Biochemist: The target is a winged helix DNA-binding domain-containing protein from Brevibacterium, and the binder is a nanobody.

Target sequence: MTAHALEQLSPLLSNPTRLALVAGLDGCVKSDFQTIKQQLSVTDSTLSKHIAALEKEGLVDVKKGFVGKKTKTTLSLSRKGREVFEAHMQGLKEIARMSFAEEE

Starting nanobody: QGQLVESGGGLVQPGGSLRLSCADAGDDFIVILMAWYRQAPGKERELVARIDIFGEIKYADFVKGRFTISRDNAKSTLYLQMNSLKPEDTAMYYCARLFLGPGGELTDYWGQGTRVTVSA

Here is the predicted structure of the unmutated complex.
């Protein structure tokens, strides 16, 4: 049971900021860099680093475009990203059910 | 590594109420589970209430609707509202949290406890 739950976890989502980022995208069609930055209360460089890690592994899709003369970065959760997130959350659920309660 | 600090314990008459708090000093780990345990003199530590990362709550049978566990939106503070207190509720009350570390390791932390005494 515990070994199965641990196998469902993603190392990328064991970071609280990346988990919160992906969780926020799970409920959305897309979001943008500034909105996510405010929601997570992180710096530009910190957020860029997390997005790059997630994009490298195919968990988020990043699209760069323009609104008027200003650049805008838009993020969405990929199909792989949704599957990884759902498995990760299921693993956490199983861990929570089995953990340090005396009833087990 | 965060440090869990319980507060809100004290001396109260039977039928009274207390609200216990457990604050964390800004841990940067994923909190899977938060719980209140208690230990009366000469007894083993026992679960009082728990709430998990998904918001699912469980109470020990002896609670019988008298206690309510809750947390704030930032998940930095855990509460236990204790009503209709009885002398058998006299114990040291401990806050516990289960964390998932950045390397995927599970770690549990416990506070120092806060004393609750219910006597006439």
């Amino acid at each position: 049971m515990t070994a199965h739950a641990l196998e469902q976890l993603s190392p990328l989502l064991s970071n609280p900021t990346r988990l919160a980022l992906v969780a926020g995208l799970d409920g959305c069609v897309k979001s943008d860099f500034q909105t996510i930055k405010q929601q997570l209360s992180v710096t530009d460089s910190t957020l860029s680093k997390h997005i790059a890690a997630l994009e490298k592994e195919g968990l988020v899709d990043v699209k760069k475009g323009f609104v008027g003369k200003k650049t805008k970065t838009t993020l969405s959760l990929s199909r792989k990203g949704r599957e990884v997130f759902e498995a990760h959350m299921q693993g956490l659920k199983e861990i929570a059910r089995m953990s340090f309660a005396e009833e087990e | 590594q965060g440090q869990l600090v319980e507060s809100g314990g004290g001396l109260v008459q039977p039928g009274g109420s207390l609200r216990l708090s457990c604050a964390d000093a800004g841990d940067d780990f994923i909190v899977i589970l938060m719980a209140w345990y208690r230990q009366a003199p000469g007894k083993e530590r026992e679960l009082v209430a728990r709430i998990d990362i998904f918001g699912e709550i469980k109470y020990a049978d002896f609670v019988k609707g008298r206690f309510t566990i809750s947390r704030d939106n930032a998940k930095s503070t855990l509460y236990l509202q204790m009503n209709s207190l009885k002398p058998e509720d006299t114990a040291m009350y401990y806050c516990a949290r289960l964390f998932l570390g950045p390397g995927g390791e599970l770690t549990d932390y416990w506070g120092q406890g806060t004393r609750v005494t219910v006597s006439a």

Where is the site?

Structural biologist: It is a largely helical, nonpolar surface including target Ser14, Pro16, Leu19, Leu92, Ile95 and Ala96, plus Phe100 on a loop. Numbering is sequential along each chain, not an antibody scheme. All structures and binding effects here are predictions, not experimental findings.

Biochemist: Call the best design so far the parent. Binder Asp28, in CDR1, grazes target Pro16. Is the Asp28Asn candidate tighter or looser?

Structural biologist: Neither; predicted affinity is about the same, so the parent stays. Asparagine keeps that marginal contact, suggesting the charge matters little.

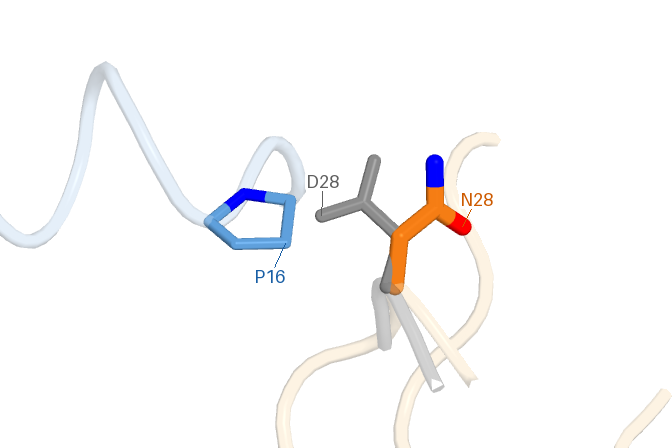
Asp28Asn beside target Pro16, with the old side chain gray, the new orange and target residues blue. Here and below, any dashes link polar atoms that lie close in one sampled model; the text follows the consensus of the predictions, so the two can differ.

Biochemist: CDR1 Ile32 rests on target Leu92, Ile95 and Ala96, and CDR3 Leu100 on target Leu9 and Ser14. Does Ile32Tyr with Leu100Ser hurt binding?

Structural biologist: Yes, predicted binding suffers badly, and no reliable pose emerges. Tyrosine may crowd the helix, or serine may give up nonpolar packing.

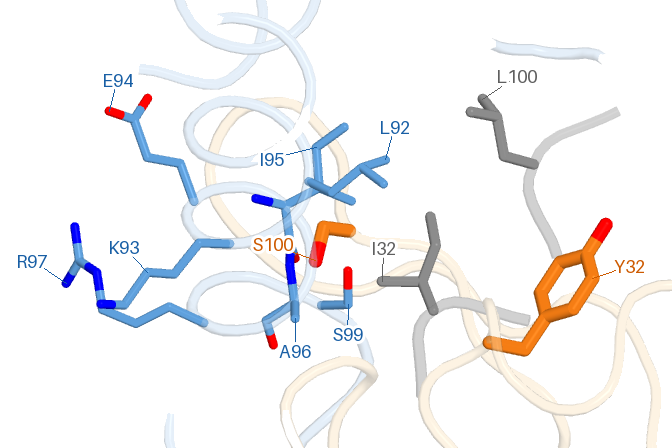
Ile32Tyr and Leu100Ser on the parent's pose, with target Leu92, Ile95 and Ala96.

Biochemist: CDR1 Phe29 only brushes target Pro16. Is Phe29Leu better, worse or the same?

Structural biologist: Worse in the prediction, with uncertain placement. So faint a contact doesn't explain that; perhaps the ring supports CDR1's shape.

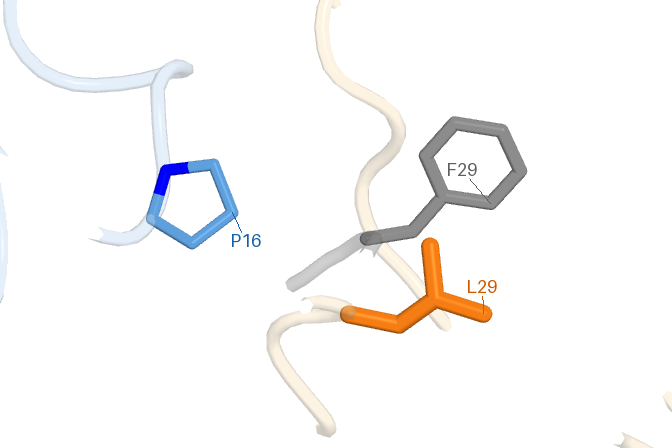
Phe29Leu beside target Pro16.

Biochemist: CDR2 Arg50 hydrogen-bonds to target Ala96's backbone and meets target Ala101, while CDR3 Pro102 skims target Ser14. Does Arg50Tyr with Pro102Gln reduce the hold?

Structural biologist: Yes, the modelled hold drops sharply, leaving no dependable pose. Tyrosine probably cannot reproduce arginine's hydrogen bond, though losing proline's rigidity could also matter.

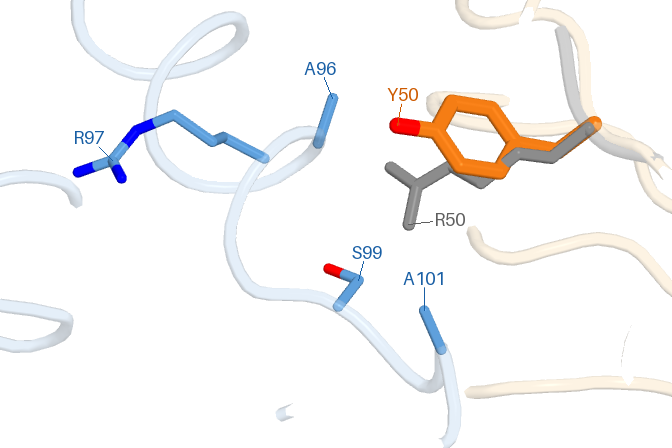
Arg50Tyr on the parent's pose, near target Ala96 and Ala101.

Biochemist: Binder Asp28 and Phe29 both lightly touch target Pro16. Is Asp28Gly with Phe29Val tighter or looser?

Structural biologist: Looser, as computed, and its position is unclear. Glycine's flexibility or the missing ring may unsettle CDR1.

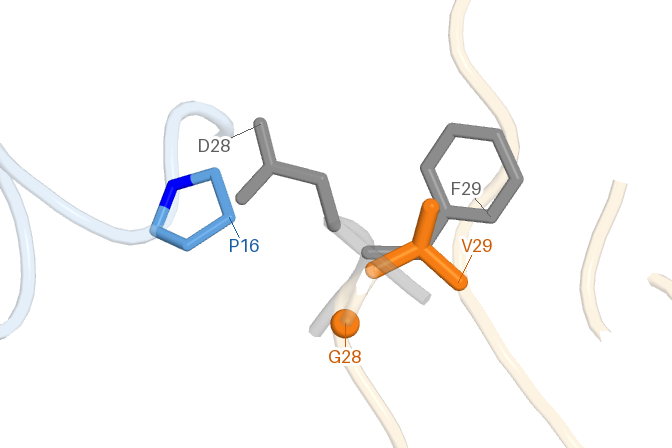
Asp28Gly and Phe29Val on the parent's pose, near target Pro16.

Biochemist: CDR3 Gly101 grazes target Ser14. Does Gly101Leu, together with Asp28Asn beside target Pro16, hurt binding?

Structural biologist: No, it is predicted to help, and this candidate becomes the parent. Both contacts stay marginal, so they don't explain the gain. Replacing glycine may restrict CDR3 to a useful shape.

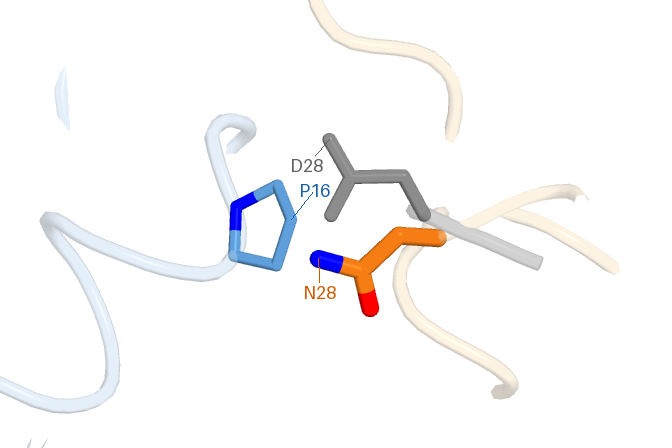
Asp28Asn beside target Pro16.

Biochemist: CDR2 Asp52 lies against target Ala96, and CDR3 Leu106 against target Leu6 and Ile95. How does Asp52Glu with Leu106Asp compare?

Structural biologist: Far worse by prediction, without a convincing pose. A charge facing nonpolar residues is probably costly, but the longer glutamate may also fit poorly.

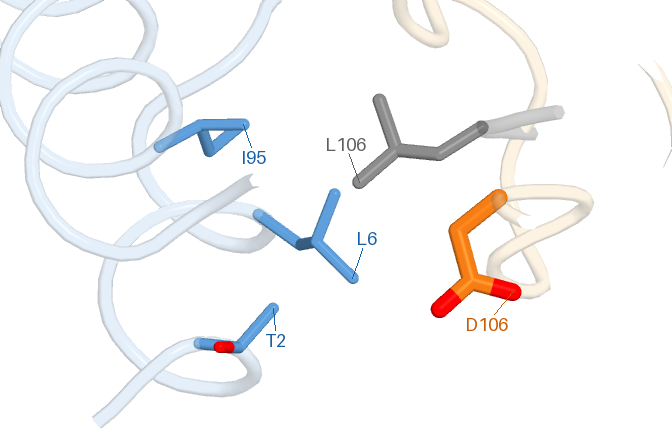
Leu106Asp on the parent's pose, near target Leu6 and Ile95.

Biochemist: CDR1 Ile30 nestles among target Ser14, Pro16 and Leu19. Does Ile30Ala weaken the hold?

Structural biologist: Yes, the expected hold is much weaker, and no clear pose remains. Alanine is probably too short to fill that patch.

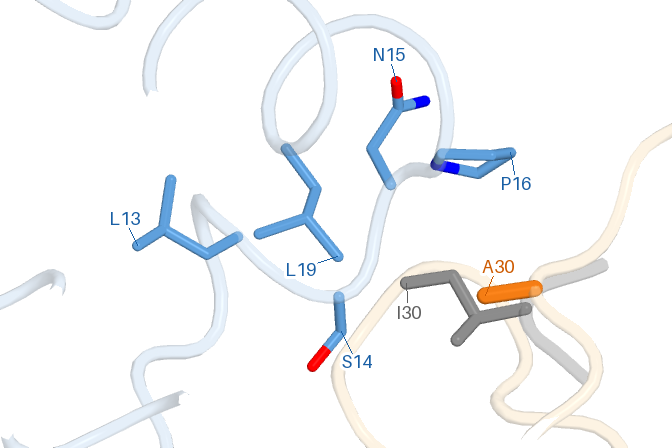
Ile30Ala on the parent's pose, near target Ser14, Pro16 and Leu19.

Biochemist: In this parent, CDR2 Glu56 forms a salt bridge with target Arg97. Is Glu56Trp tighter or looser?

Structural biologist: Much looser in the model, with no trustworthy placement. Tryptophan removes an acid near a basic residue and adds bulk; either could be responsible.

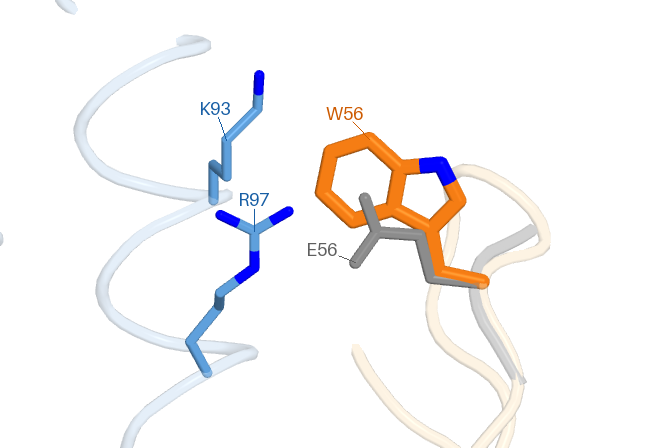
Glu56Trp on the parent's pose, near target Lys93 and Arg97.

Biochemist: Back to binder Leu106, against target Leu6 and Ile95. Before I order Leu106Phe, does it hurt?

Structural biologist: Yes, predicted binding suffers. The ring reaches target Leu9, Leu92 and Ile95, but binder Ile32, Phe54 and Leu100 lose their packing against target Ile95, Leu92 and Leu9, respectively. It seems to displace its neighbours.

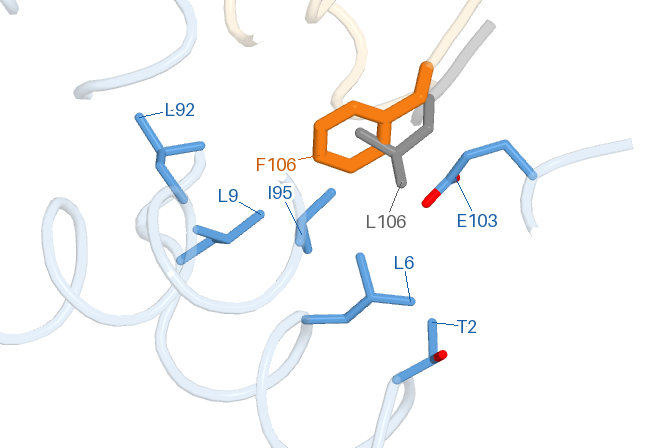
Leu106Phe among target Leu6, Leu9, Leu92 and Ile95.

Biochemist: Binder Asn28 just reaches target Pro16. Is the reversion Asn28Asp better, worse or the same?

Structural biologist: About the same, as computed, so Asn28 stays. The light contact persists, while framework Tyr37 loses its hydrogen bond to target Phe100's backbone at no evident cost. This candidate carries Gly101Leu alone, which points to that mutation for the earlier gain.

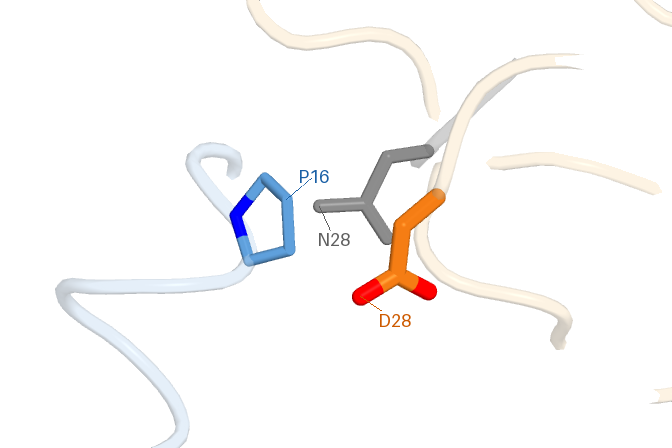
Asn28Asp beside target Pro16.

Biochemist: Binder Ile32 covers target Leu92, Ile95 and Ala96. Does Ile32Gln reduce the hold?

Structural biologist: Yes, the predicted hold falls steeply, and the pose is unresolved. A polar amide probably suits this greasy helix face poorly.

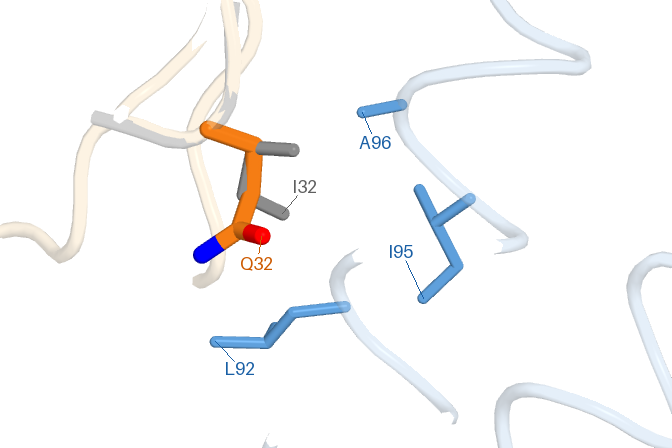
Ile32Gln on the parent's pose, near target Leu92, Ile95 and Ala96.

Biochemist: Binder Glu56 pairs with target Arg97, and the binder's own Ala96, in CDR3, meets target Phe100. Is Glu56Arg with Ala96Tyr tighter or looser?

Structural biologist: Far looser by prediction, with no settled pose. Arginine may repel target Arg97, and tyrosine may take the space target Phe100 needs; their effects can't be separated.

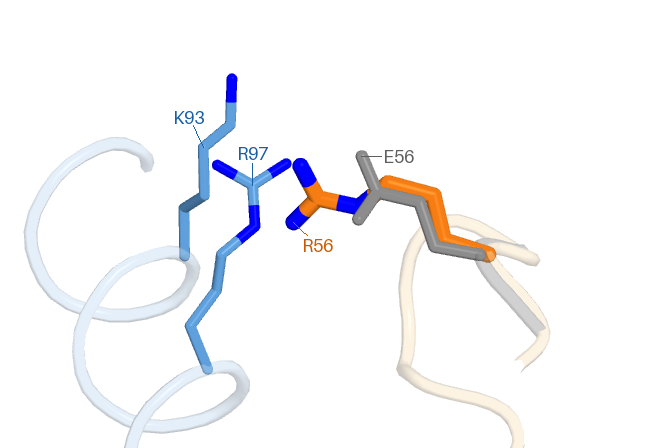
Glu56Arg on the parent's pose, near target Lys93 and Arg97.

Biochemist: CDR1 Leu33 presses on target Ser99 and Phe100. Does Leu33Val hurt binding?

Structural biologist: No, predicted binding improves greatly, making this the parent. Valine contacts target Ala96 and Phe100, and its shorter branched side chain may let that ring seat better. The other changes don't explain the gain: target Phe100 loses binder Tyr37's hydrogen bond and binder Asp108's packing, and framework Asp61 approaches the like-charged target Glu102.

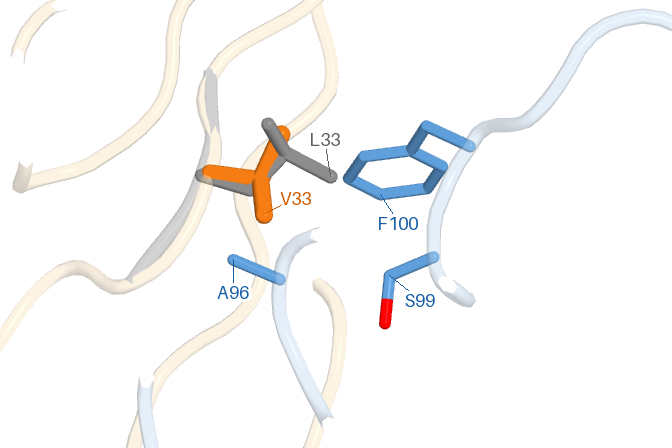
Leu33Val beside target Ala96, Ser99 and Phe100.

Biochemist: Binder Ala96 supports target Phe100, and binder Leu100 meets target Leu9 and Ser14. How does Ala96Gly with Leu100Gln compare?

Structural biologist: Far worse in the model. Glycine hardly reaches target Phe100, and glutamine hydrogen-bonds to target Ser14 but leaves Leu9. Binder Leu106 picks up target Met1, yet the new contacts apparently cannot repay the lost nonpolar packing.

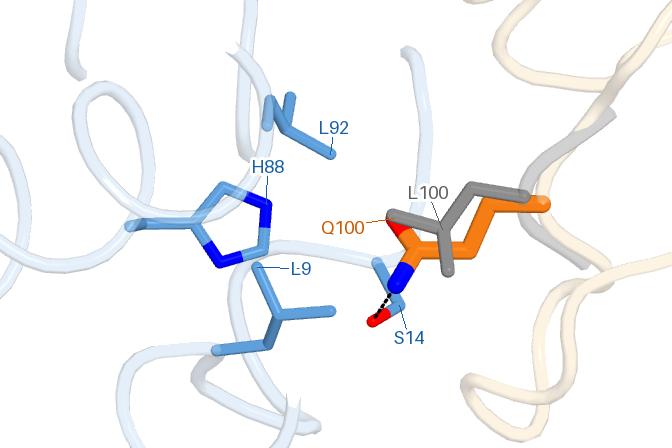
Leu100Gln near target Leu9 and Ser14.

Biochemist: CDR2 Phe54 lies across target Met89, Leu92 and Lys93, while CDR3 Asp108 now skims target Phe100. Does Phe54His with Asp108Ser weaken the hold?

Structural biologist: Yes, the computed hold is greatly reduced, with no reliable placement. Histidine may be too polar for that patch, though the serine could contribute.

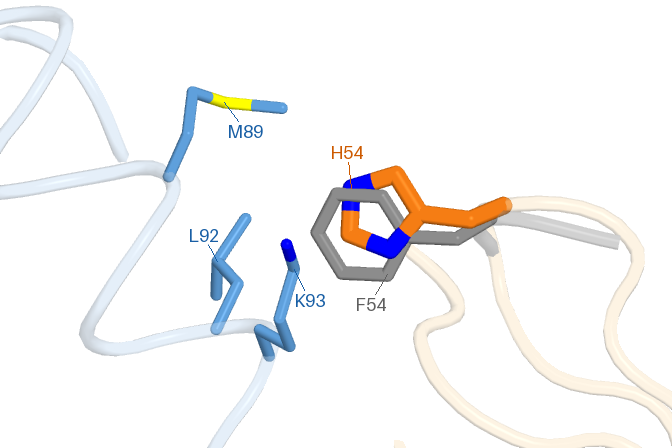
Phe54His on the parent's pose, near target Met89, Leu92 and Lys93.

Biochemist: Take Phe54Arg at that same patch, plus Gly103Tyr at a CDR3 position without lasting target contact. Tighter or looser?

Structural biologist: Much looser, as predicted, and the pose is uncertain. Arginine puts positive charge near target Lys93 and probably sacrifices ring packing, while tyrosine might distort CDR3.

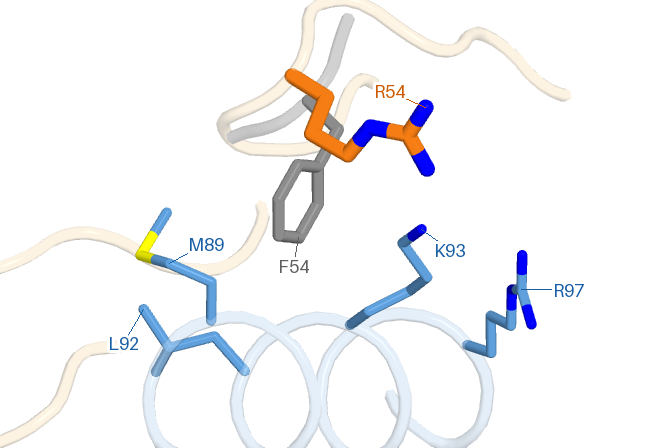
Phe54Arg on the parent's pose, near target Met89, Leu92 and Lys93.

Biochemist: CDR3 Leu98 flanks target Phe100, and binder Leu100 touches target Leu9 and Ser14. Does Leu98Phe with Leu100Val hurt?

Structural biologist: Yes, modelled binding suffers severely, with no clear pose. Both stay nonpolar, so shape probably matters: phenylalanine may crowd the target's ring, or valine may fall short.

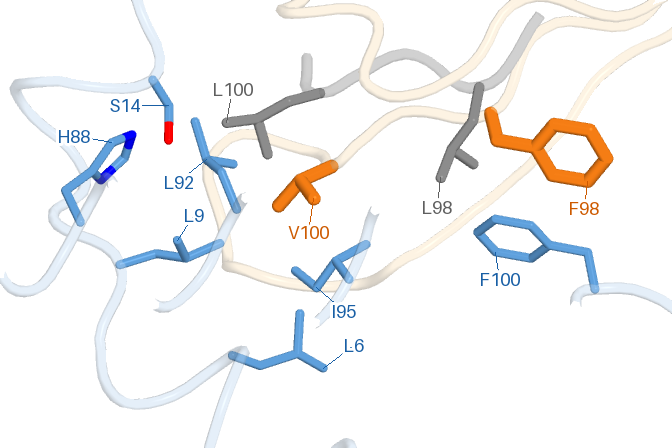
Leu98Phe and Leu100Val with target Leu9, Ser14 and Phe100.

Biochemist: In the present parent, binder Glu56 has no persistent target contact. Is Glu56Asp better, worse or the same?

Structural biologist: About the same by prediction, so the parent stays. Aspartate makes no stable contact either, suggesting that negative charge or modest size matters more than a fixed salt bridge.

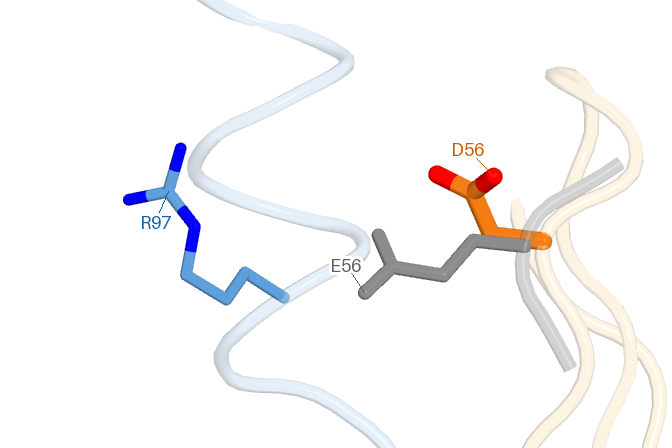
Glu56Asp near target Arg97.

Biochemist: Which design is best overall?

Structural biologist: The one carrying Asp28Asn, Leu33Val and Gly101Leu. It is predicted to bind far better than the start, with moderate confidence in its interface.

Its sequence: QGQLVESGGGLVQPGGSLRLSCADAGDNFIVIVMAWYRQAPGKERELVARIDIFGEIKYADFVKGRFTISRDNAKSTLYLQMNSLKPEDTAMYYCARLFLLPGGELTDYWGQGTRVTVSA

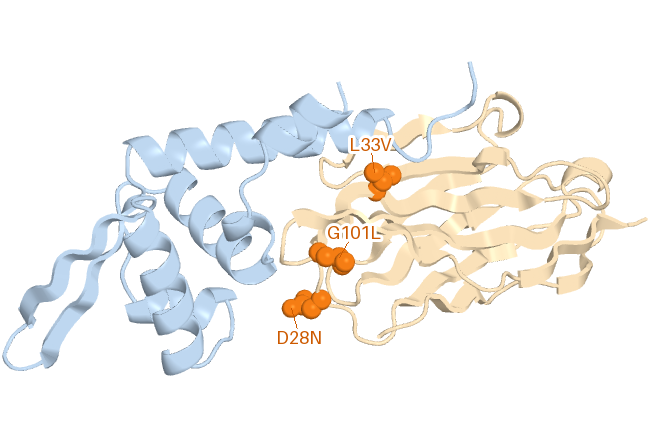
The final complex, with the target pale blue, the binder pale orange and the mutated side chains as orange spheres.

Biochemist: So what does this target want from a binder?

Structural biologist: The predictions favor closely fitted nonpolar side chains. Target Phe100 is surrounded by binder Val33, Ala35, Tyr37, Ala96, Leu98 and Trp110, with valine preferred to leucine at position 33. Binder Ile30 fills the patch around target Pro16. Aliphatic Ile32 and Leu106 and aromatic Phe54 of the binder cover the target helix from Met89 to Ala96, and binder Leu100 reaches target Leu9.

They also favor keeping binder Arg50, which hydrogen-bonds to the backbone of target Ala96 and Ser99. Binder Phe29, Leu101 and an acid at 56 are preferred despite little direct contact, while 28 accepts aspartate or asparagine.

On the binder, they argue against shrinking Ile30, making Ile32 polar, or putting large rings at 56 or 106. Polar replacements at 54, 100 and 106 and size changes at 96 and 98 also look unfavorable, though that evidence comes only from paired mutations.